# Mutations in a minibinder designed against an HslVU ATPase subunit-like protein

The target was the ATPase subunit-like protein of the ATP-dependent protease HslVU (ClpYQ) from Marinobacter lipolyticus.

Target sequence: MNNDLFEKATRLNETLFEQFSKAAEMQMDAFRRYADVTMEQAQKVSEVRDLEGLKAVTGDQAETLKSLSEQFSNDWKAWQDYFNETREQVRKVFEKAPEPDATPAKTTPKAAK

Starting binder sequence: SPAEEARRAAELIVRQARRLRRLAEESIEREGLGEEEAEELREAVEEYISAQMPLLGRTLFSAALSQ

Folding the sequences together gives this model.
Amino acid sequence: MNNDLFEKATRLNETLFEQFSKAAEMQMDAFRRYADVTMEQAQKVSEVRDLEGLKAVTGDQAETLKSLSEQFSNDWKAWQDYFNETREQVRKVFEKAPEPDATPAKTTPKAAK
Amino acid sequence: SPAEEARRAAELIVRQARRLRRLAEESIEREGLGEEEAEELREAVEEYISAQMPLLGRTLFSAALSQ
Repeated sequence: MNNDLFEKATRLNETLFEQFSKAAEMQMDAFRRYADVTMEQAQKVSEVRDLEGLKAVTGDQAETLKSLSEQFSNDWKAWQDYFNETREQVRKVFEKAPEPDATPAKTTPKAAK
Repeated sequence: SPAEEARRAAELIVRQARRLRRLAEESIEREGLGEEEAEELREAVEEYISAQMPLLGRTLFSAALSQ
């Protein structure tokens, strides 16, 4: 009984640390990409002085930013997959019996949080 | 820190939006653009500004998680 709880707590901590580390890496990478684009756009906008410049910035830059918005949508889908994977990994921790090597392959448990 | 960089990005985007809108209206008057051309320019500016909103939102979210 105490050994079972200890093993589940240990696996939960390992799982959460691994998932948190993955999330942190995804977040810093995305932050850097979007911050870099923001600063580049700011520089280009700061140089606009007339209609020709305005058309150039909004024409070419708008398409680039739309592509980046699509990347953001894809990143959001990756986060949804990440949260679903995390929930599944946590569920598996609470389903698995606290046995050293007796039955490593349990499948299709009832959902647990 | 990511939080300070995110705040600066938000302020910059707001300033950019105001500047671009003002410049568009000034250019419409200066060049004597017709109503159709003026509306096309206004839409292009708003589309550009709108494209930055997902970027800003992602940056702010990332900065919040780094706290």

All structures and mutation effects were inferred from computational predictions, not measured.

## Contacts along both binder helices

In round 1, the binder mutations Leu23Val, Ala24Gly and Leu33Tyr were predicted to destabilize the complex. In helix 1, Leu23 had rested against target Val48, Arg49 and Leu54, and Ala24 had grazed that leucine, while Leu33 in the loop had met target Leu51. The variant could not be placed reliably, but reduced packing and a helix-loosening glycine were plausible causes. The starting sequence remained the working design.

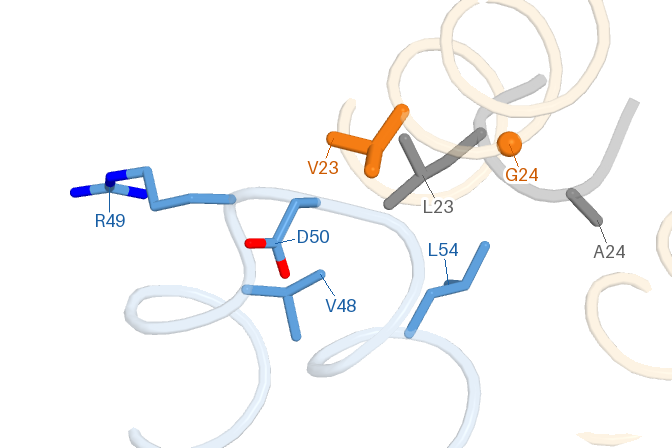
Leu23Val and Ala24Gly near target Val48, Arg49 and Leu54, with old side chains gray, new ones orange and target residues blue. These views use one predicted model apiece and draw its polar contacts as dashes; the text counts only contacts that most of the models share.

Round 2 combined Gln16Lys, Arg58Leu and Ser62Phe, which were predicted to be neutral together. Binder Lys16 kept target Val45 and exchanged Ala42 for Ser46. In helix 2, Leu58 added target Leu68 to the Tyr34 and Phe72 contacts. Where serine had met only target Phe31, Phe62 also reached Ala30 and Tyr34 and formed a backbone hydrogen bond with Gln27. The extra contacts brought no net benefit, and the mutations were dropped.

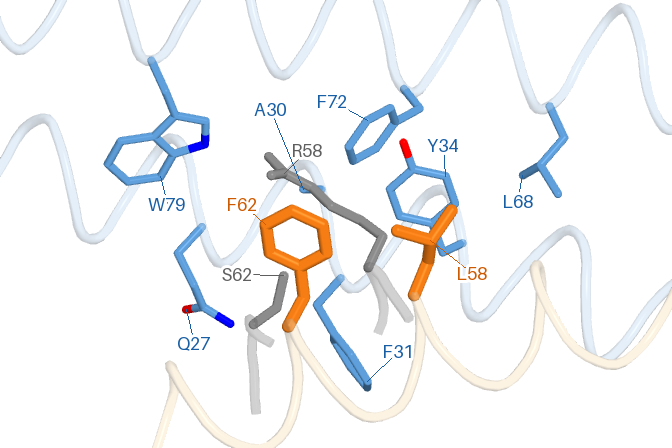
Ser62Phe and Arg58Leu beside target Phe31, Tyr34 and Phe72.

With Leu41Val, Tyr48Asn and Leu65Gln in round 3, the modelled interaction became much weaker. Binder Tyr48, in helix 2, had hydrogen-bonded to target Gln41 and lain against Val45, Thr58, Gln61 and Leu65. Binder Leu41 had covered target Leu51 and Leu54, and binder Leu65 had touched target Gln27. No dependable arrangement emerged, though asparagine was probably too small to replace the ring.

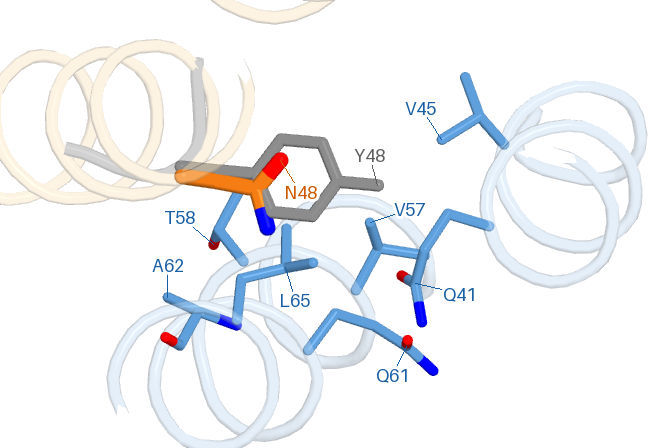
Tyr48Asn overlaid on the earlier design's pose, near target Gln41, Val45 and Gln61.

Glu5Ile, Gln16Arg and Ala51Ile, in round 4, were predicted to diminish binding. The original side chains had contacted target Phe31, the Ala42 and Val45 pair, and Leu65, respectively. The variant's placement was too uncertain to explain the loss.

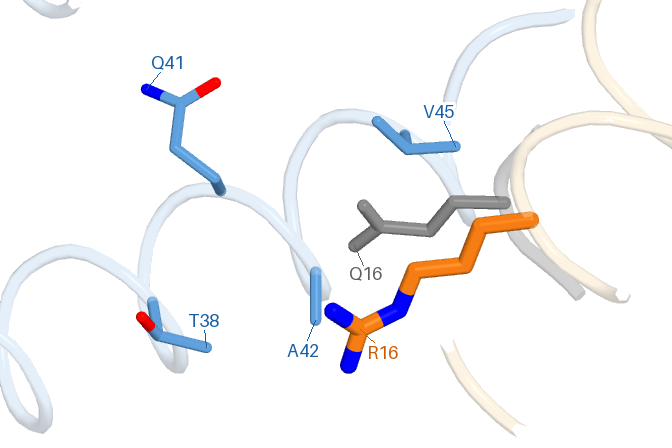
Gln16Arg beside target Gln41, Ala42 and Val45.

The round 5 variant, carrying Pro2Ile, Arg19Lys and Tyr48Gln, was expected to be a much weaker binder. Binder Pro2 had touched target Phe31, and Arg19 had hydrogen-bonded to the backbone of target Val45 and Val48. New contacts could not be assigned, but lysine may have bridged those carbonyls less well than arginine's broad guanidinium group, and the ring at position 48 was again missing.

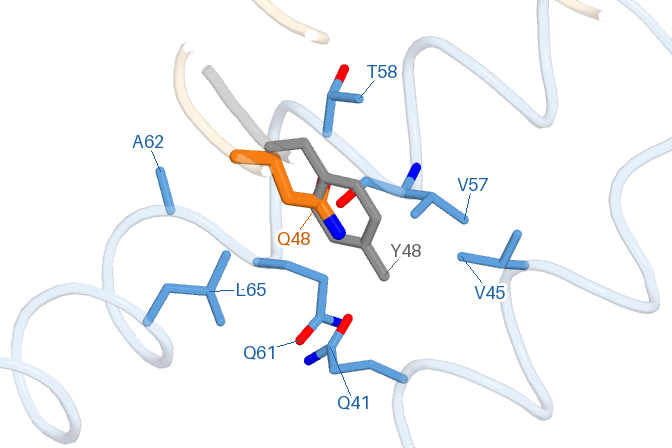
Tyr48Gln among target Gln41, Val45, Thr58 and Gln61.

In round 6, Thr59Val alone was predicted to be neutral and was not retained. Both similarly shaped side chains touched target Phe31, suggesting that the hydroxyl mattered little in this design.

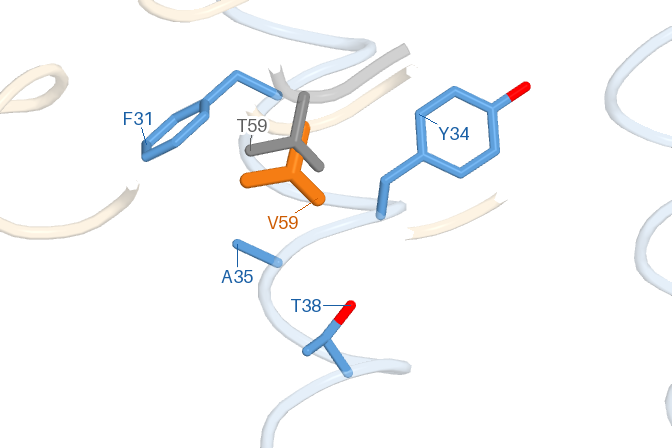
Thr59Val near target Phe31, Tyr34 and Thr38.

Round 7 introduced Pro2Leu, Glu31Gly and Tyr48Leu, a set predicted to be strongly deleterious. It altered the proline beside target Phe31 and removed a side chain lying against target Leu51. Leucine kept position 48 hydrophobic but could not hydrogen-bond to target Gln41. Without a trustworthy structure, these effects could not be separated.

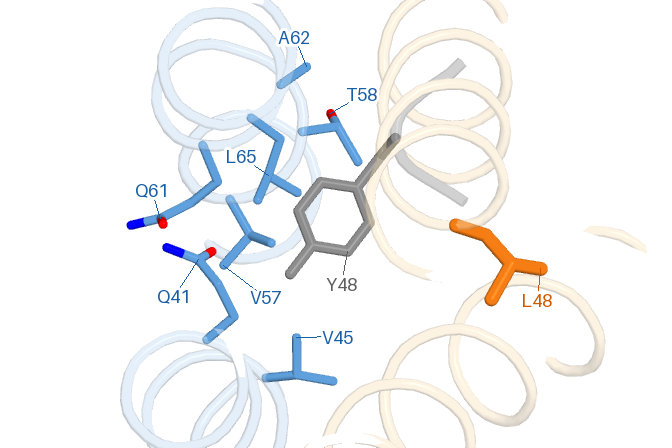
Tyr48Leu superimposed on the earlier design's pose, near target Gln41, Val45 and Thr58.

The modelled interaction also weakened with Ala9Thr, Gln16Arg and Ala51Val in round 8. Binder Ala9 had only brushed target Thr38, and the new contacts were unresolved. As in round 4, Arg16 came with a β-branched residue at position 51, a type that helices generally disfavor, so either could have contributed.

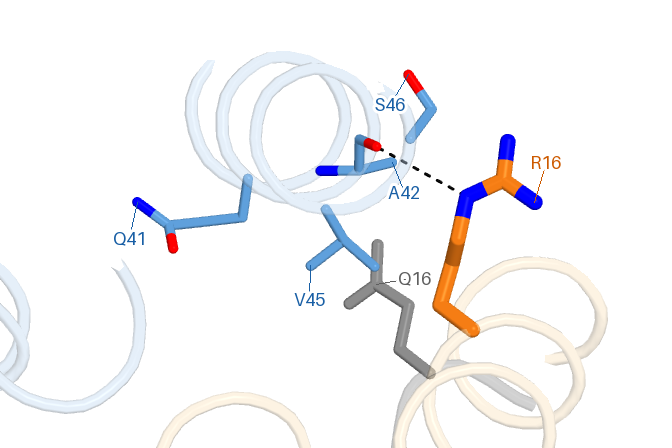
Gln16Arg near target Ala42, Val45 and Ser46.

In round 9, Arg19Leu, Ala24Arg and Leu41Phe were predicted to destabilize the complex greatly. Leucine could not supply arginine's hydrogen bonds to the target backbone, and the two enlarged side chains may have crowded target Leu54, although no reliable geometry was obtained. The working design was still the starting sequence.

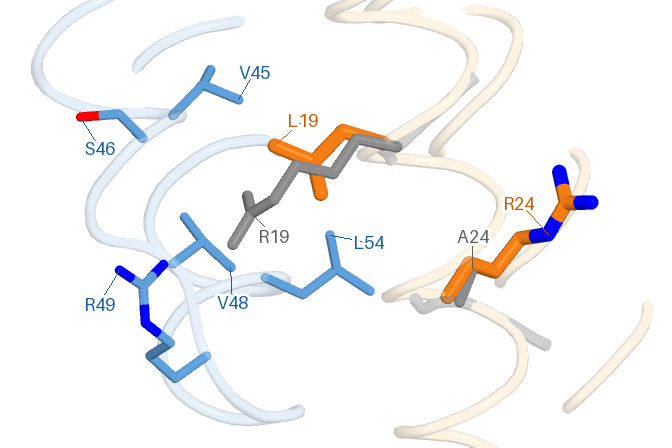
Arg19Leu and Ala24Arg laid onto the earlier design's pose, beside target Val45, Val48 and Leu54.

## The target's aromatic patch and its surroundings

Round 10 brought Gln16Asn, Ala51Leu and Ser62Tyr, which were predicted to boost binding and gave the new working design. Binder Asn16 hydrogen-bonded to the backbone of target Ala42 while still touching Val45. Binder Leu51 reached target Gln61 and Thr64 as well as Leu65. Tyr62 spread across target Gln27, Ala30, Phe31, Tyr34 and Trp79, with hydrogen bonds to Asp75 and Trp79. A ring with a polar tip appeared well suited to this patch, but the three contributions were not isolated.

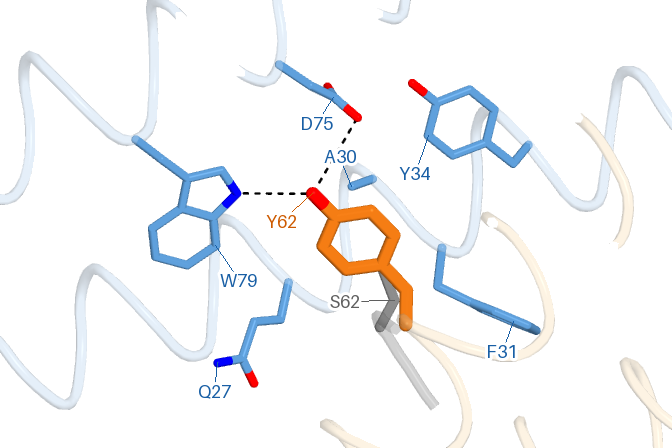
Ser62Tyr among target Phe31, Tyr34, Asp75 and Trp79.

Arg58Ile, Thr59Val and Ser66Leu, in round 11, were predicted to stabilize the complex further and were carried forward. Binder Ile58 kept target Tyr34 but gave up Phe72 and a salt bridge to Asp75. Val59 lay against target Phe31 and Tyr34, losing Ala35 and a hydrogen bond to Thr38. Leu66 covered target Gln27, Met28 and Phe31, where serine had scarcely made contact. Added nonpolar packing may have outweighed the lost polar bonds.

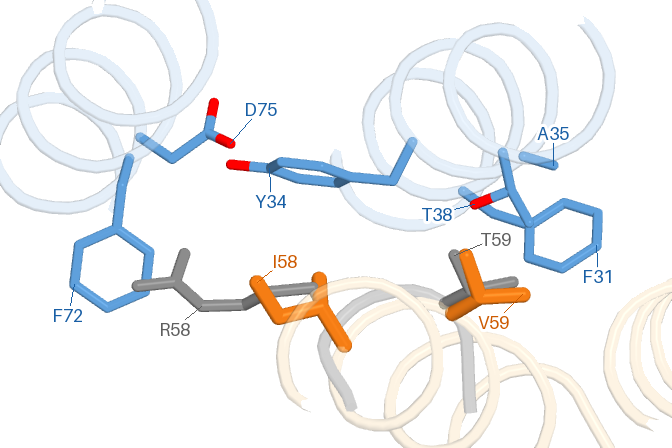
Thr59Val and Arg58Ile near target Phe31, Tyr34 and Asp75.

In round 12, Tyr62Gln was predicted to be deleterious. Glutamine retained only target Phe31, losing Gln27, Ala30, Tyr34 and the hydrogen bond to Trp79. A flexible polar side chain apparently could not replace the broad ring.

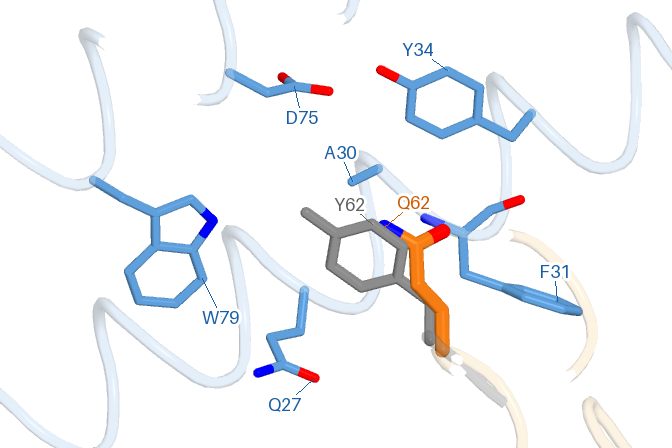
Tyr62Gln beside target Phe31, Tyr34 and Trp79.

Ser27Leu, Gln52Asn and Val59Phe made the modelled interaction much weaker in round 13. Binder Leu27 met target Asp50 and Leu54 instead of Leu51, and Asn52 lost a marginal contact with target Gln41. Phe59 added target Ala35, but elsewhere binder Pro2 left target Phe31 and binder Arg19 lost its bond to target Val48. The bulkier residues may have disturbed the fit along the interface.

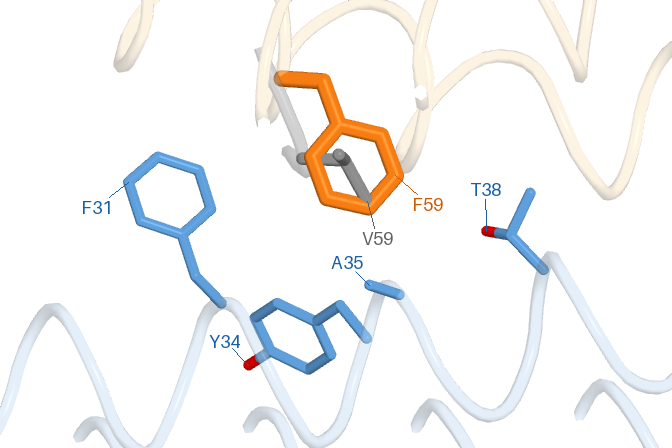
Val59Phe near target Phe31, Tyr34 and Ala35.

Round 14 tested Tyr62His, which was expected to yield a weaker binder. Histidine preserved packing with target Ala30, Phe31 and Tyr34 but lost Gln27 and the Trp79 hydrogen bond. This suggested that tyrosine's reach mattered alongside its ring, and the round 11 design was kept.

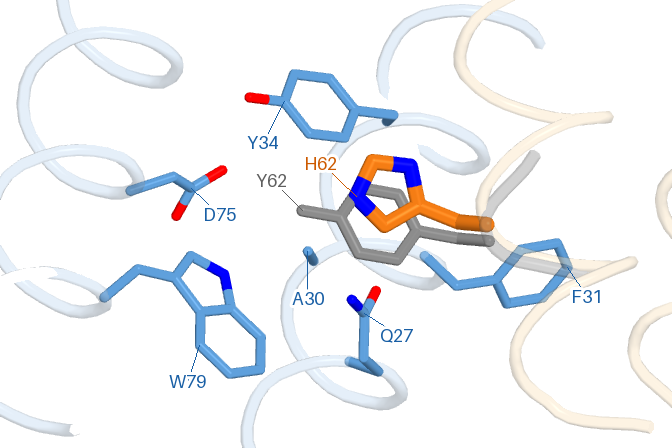
Tyr62His among target Ala30, Phe31, Tyr34 and Trp79.

## The middle of the interface and its flanks

In round 15, Ile13Thr was predicted to be beneficial and entered the working design. The helix 1 isoleucine had rested on target Thr38, which the smaller, more polar threonine only skimmed, and binder Leu12 lost its contact with target Ala42. The contacts did not explain the gain.

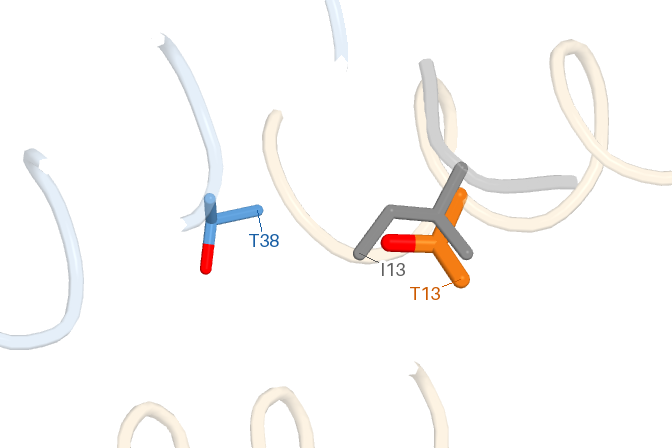
Ile13Thr beside target Thr38.

Pro2Leu, Tyr48Asp and Tyr62Arg, in round 16, were predicted to diminish binding sharply. Binder Leu2 added target Met28, but Asp48 lost target Gln41, Val45 and Val57, and Arg62 lost target Ala30, Phe31, Tyr34 and Trp79. The two charged residues instead hydrogen-bonded to the backbone of target Ala62 and Phe72, respectively. The binder shifted and its Arg19 lost both backbone bonds, consistent with the tyrosines having held it in register.

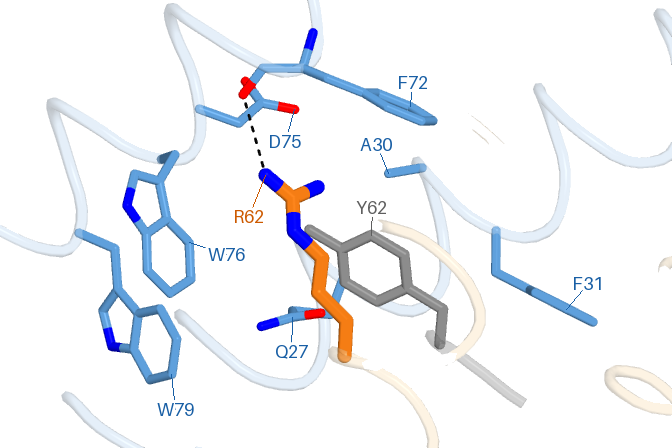
Tyr62Arg near target Gln27, Phe31, Phe72 and Trp79.

## The interface as a whole

The best design came from round 15 and carried Ile13Thr, Gln16Asn, Ala51Leu, Arg58Ile, Thr59Val, Ser62Tyr and Ser66Leu. Its interface was confidently modelled, and it was expected to be a much stronger binder than the starting design.

Final binder sequence: SPAEEARRAAELTVRNARRLRRLAEESIEREGLGEEEAEELREAVEEYISLQMPLLGIVLFYAALLQ

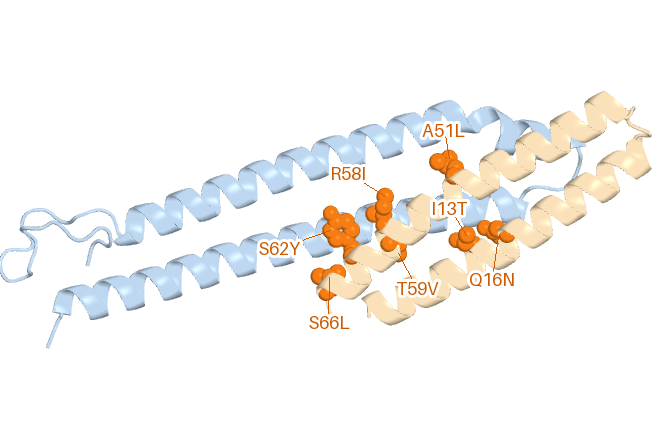
The final complex, with the target pale blue, the binder pale orange and side chains that differ from the start as orange spheres.

The predictions favored an extended, largely nonpolar interface with a few well-placed hydrogen bonds. The clearest preference was for tyrosine at binder position 62, covering target Phe31 and Tyr34 and bonding to Trp79. Aliphatic residues at binder positions 58, 59 and 66 were favored as a group around it. Threonine was preferred to isoleucine at position 13, whereas binder Asn16 and Leu51 were supported only in combination with Tyr62.

The favored designs also kept binder Tyr48 against target Gln41 and Val45, binder Arg19 on the backbone of target Val45 and Val48, and leucines at binder positions 23, 33 and 41 around target Leu51 and Leu54. Every variant lacking Tyr48 or Arg19 was predicted to bind much more weakly, although each carried other mutations. The predictions argued against glutamine or histidine at position 62 and, less directly, against sets that put bulky residues at 27 and 59 or paired Arg16 with a β-branched residue at 51.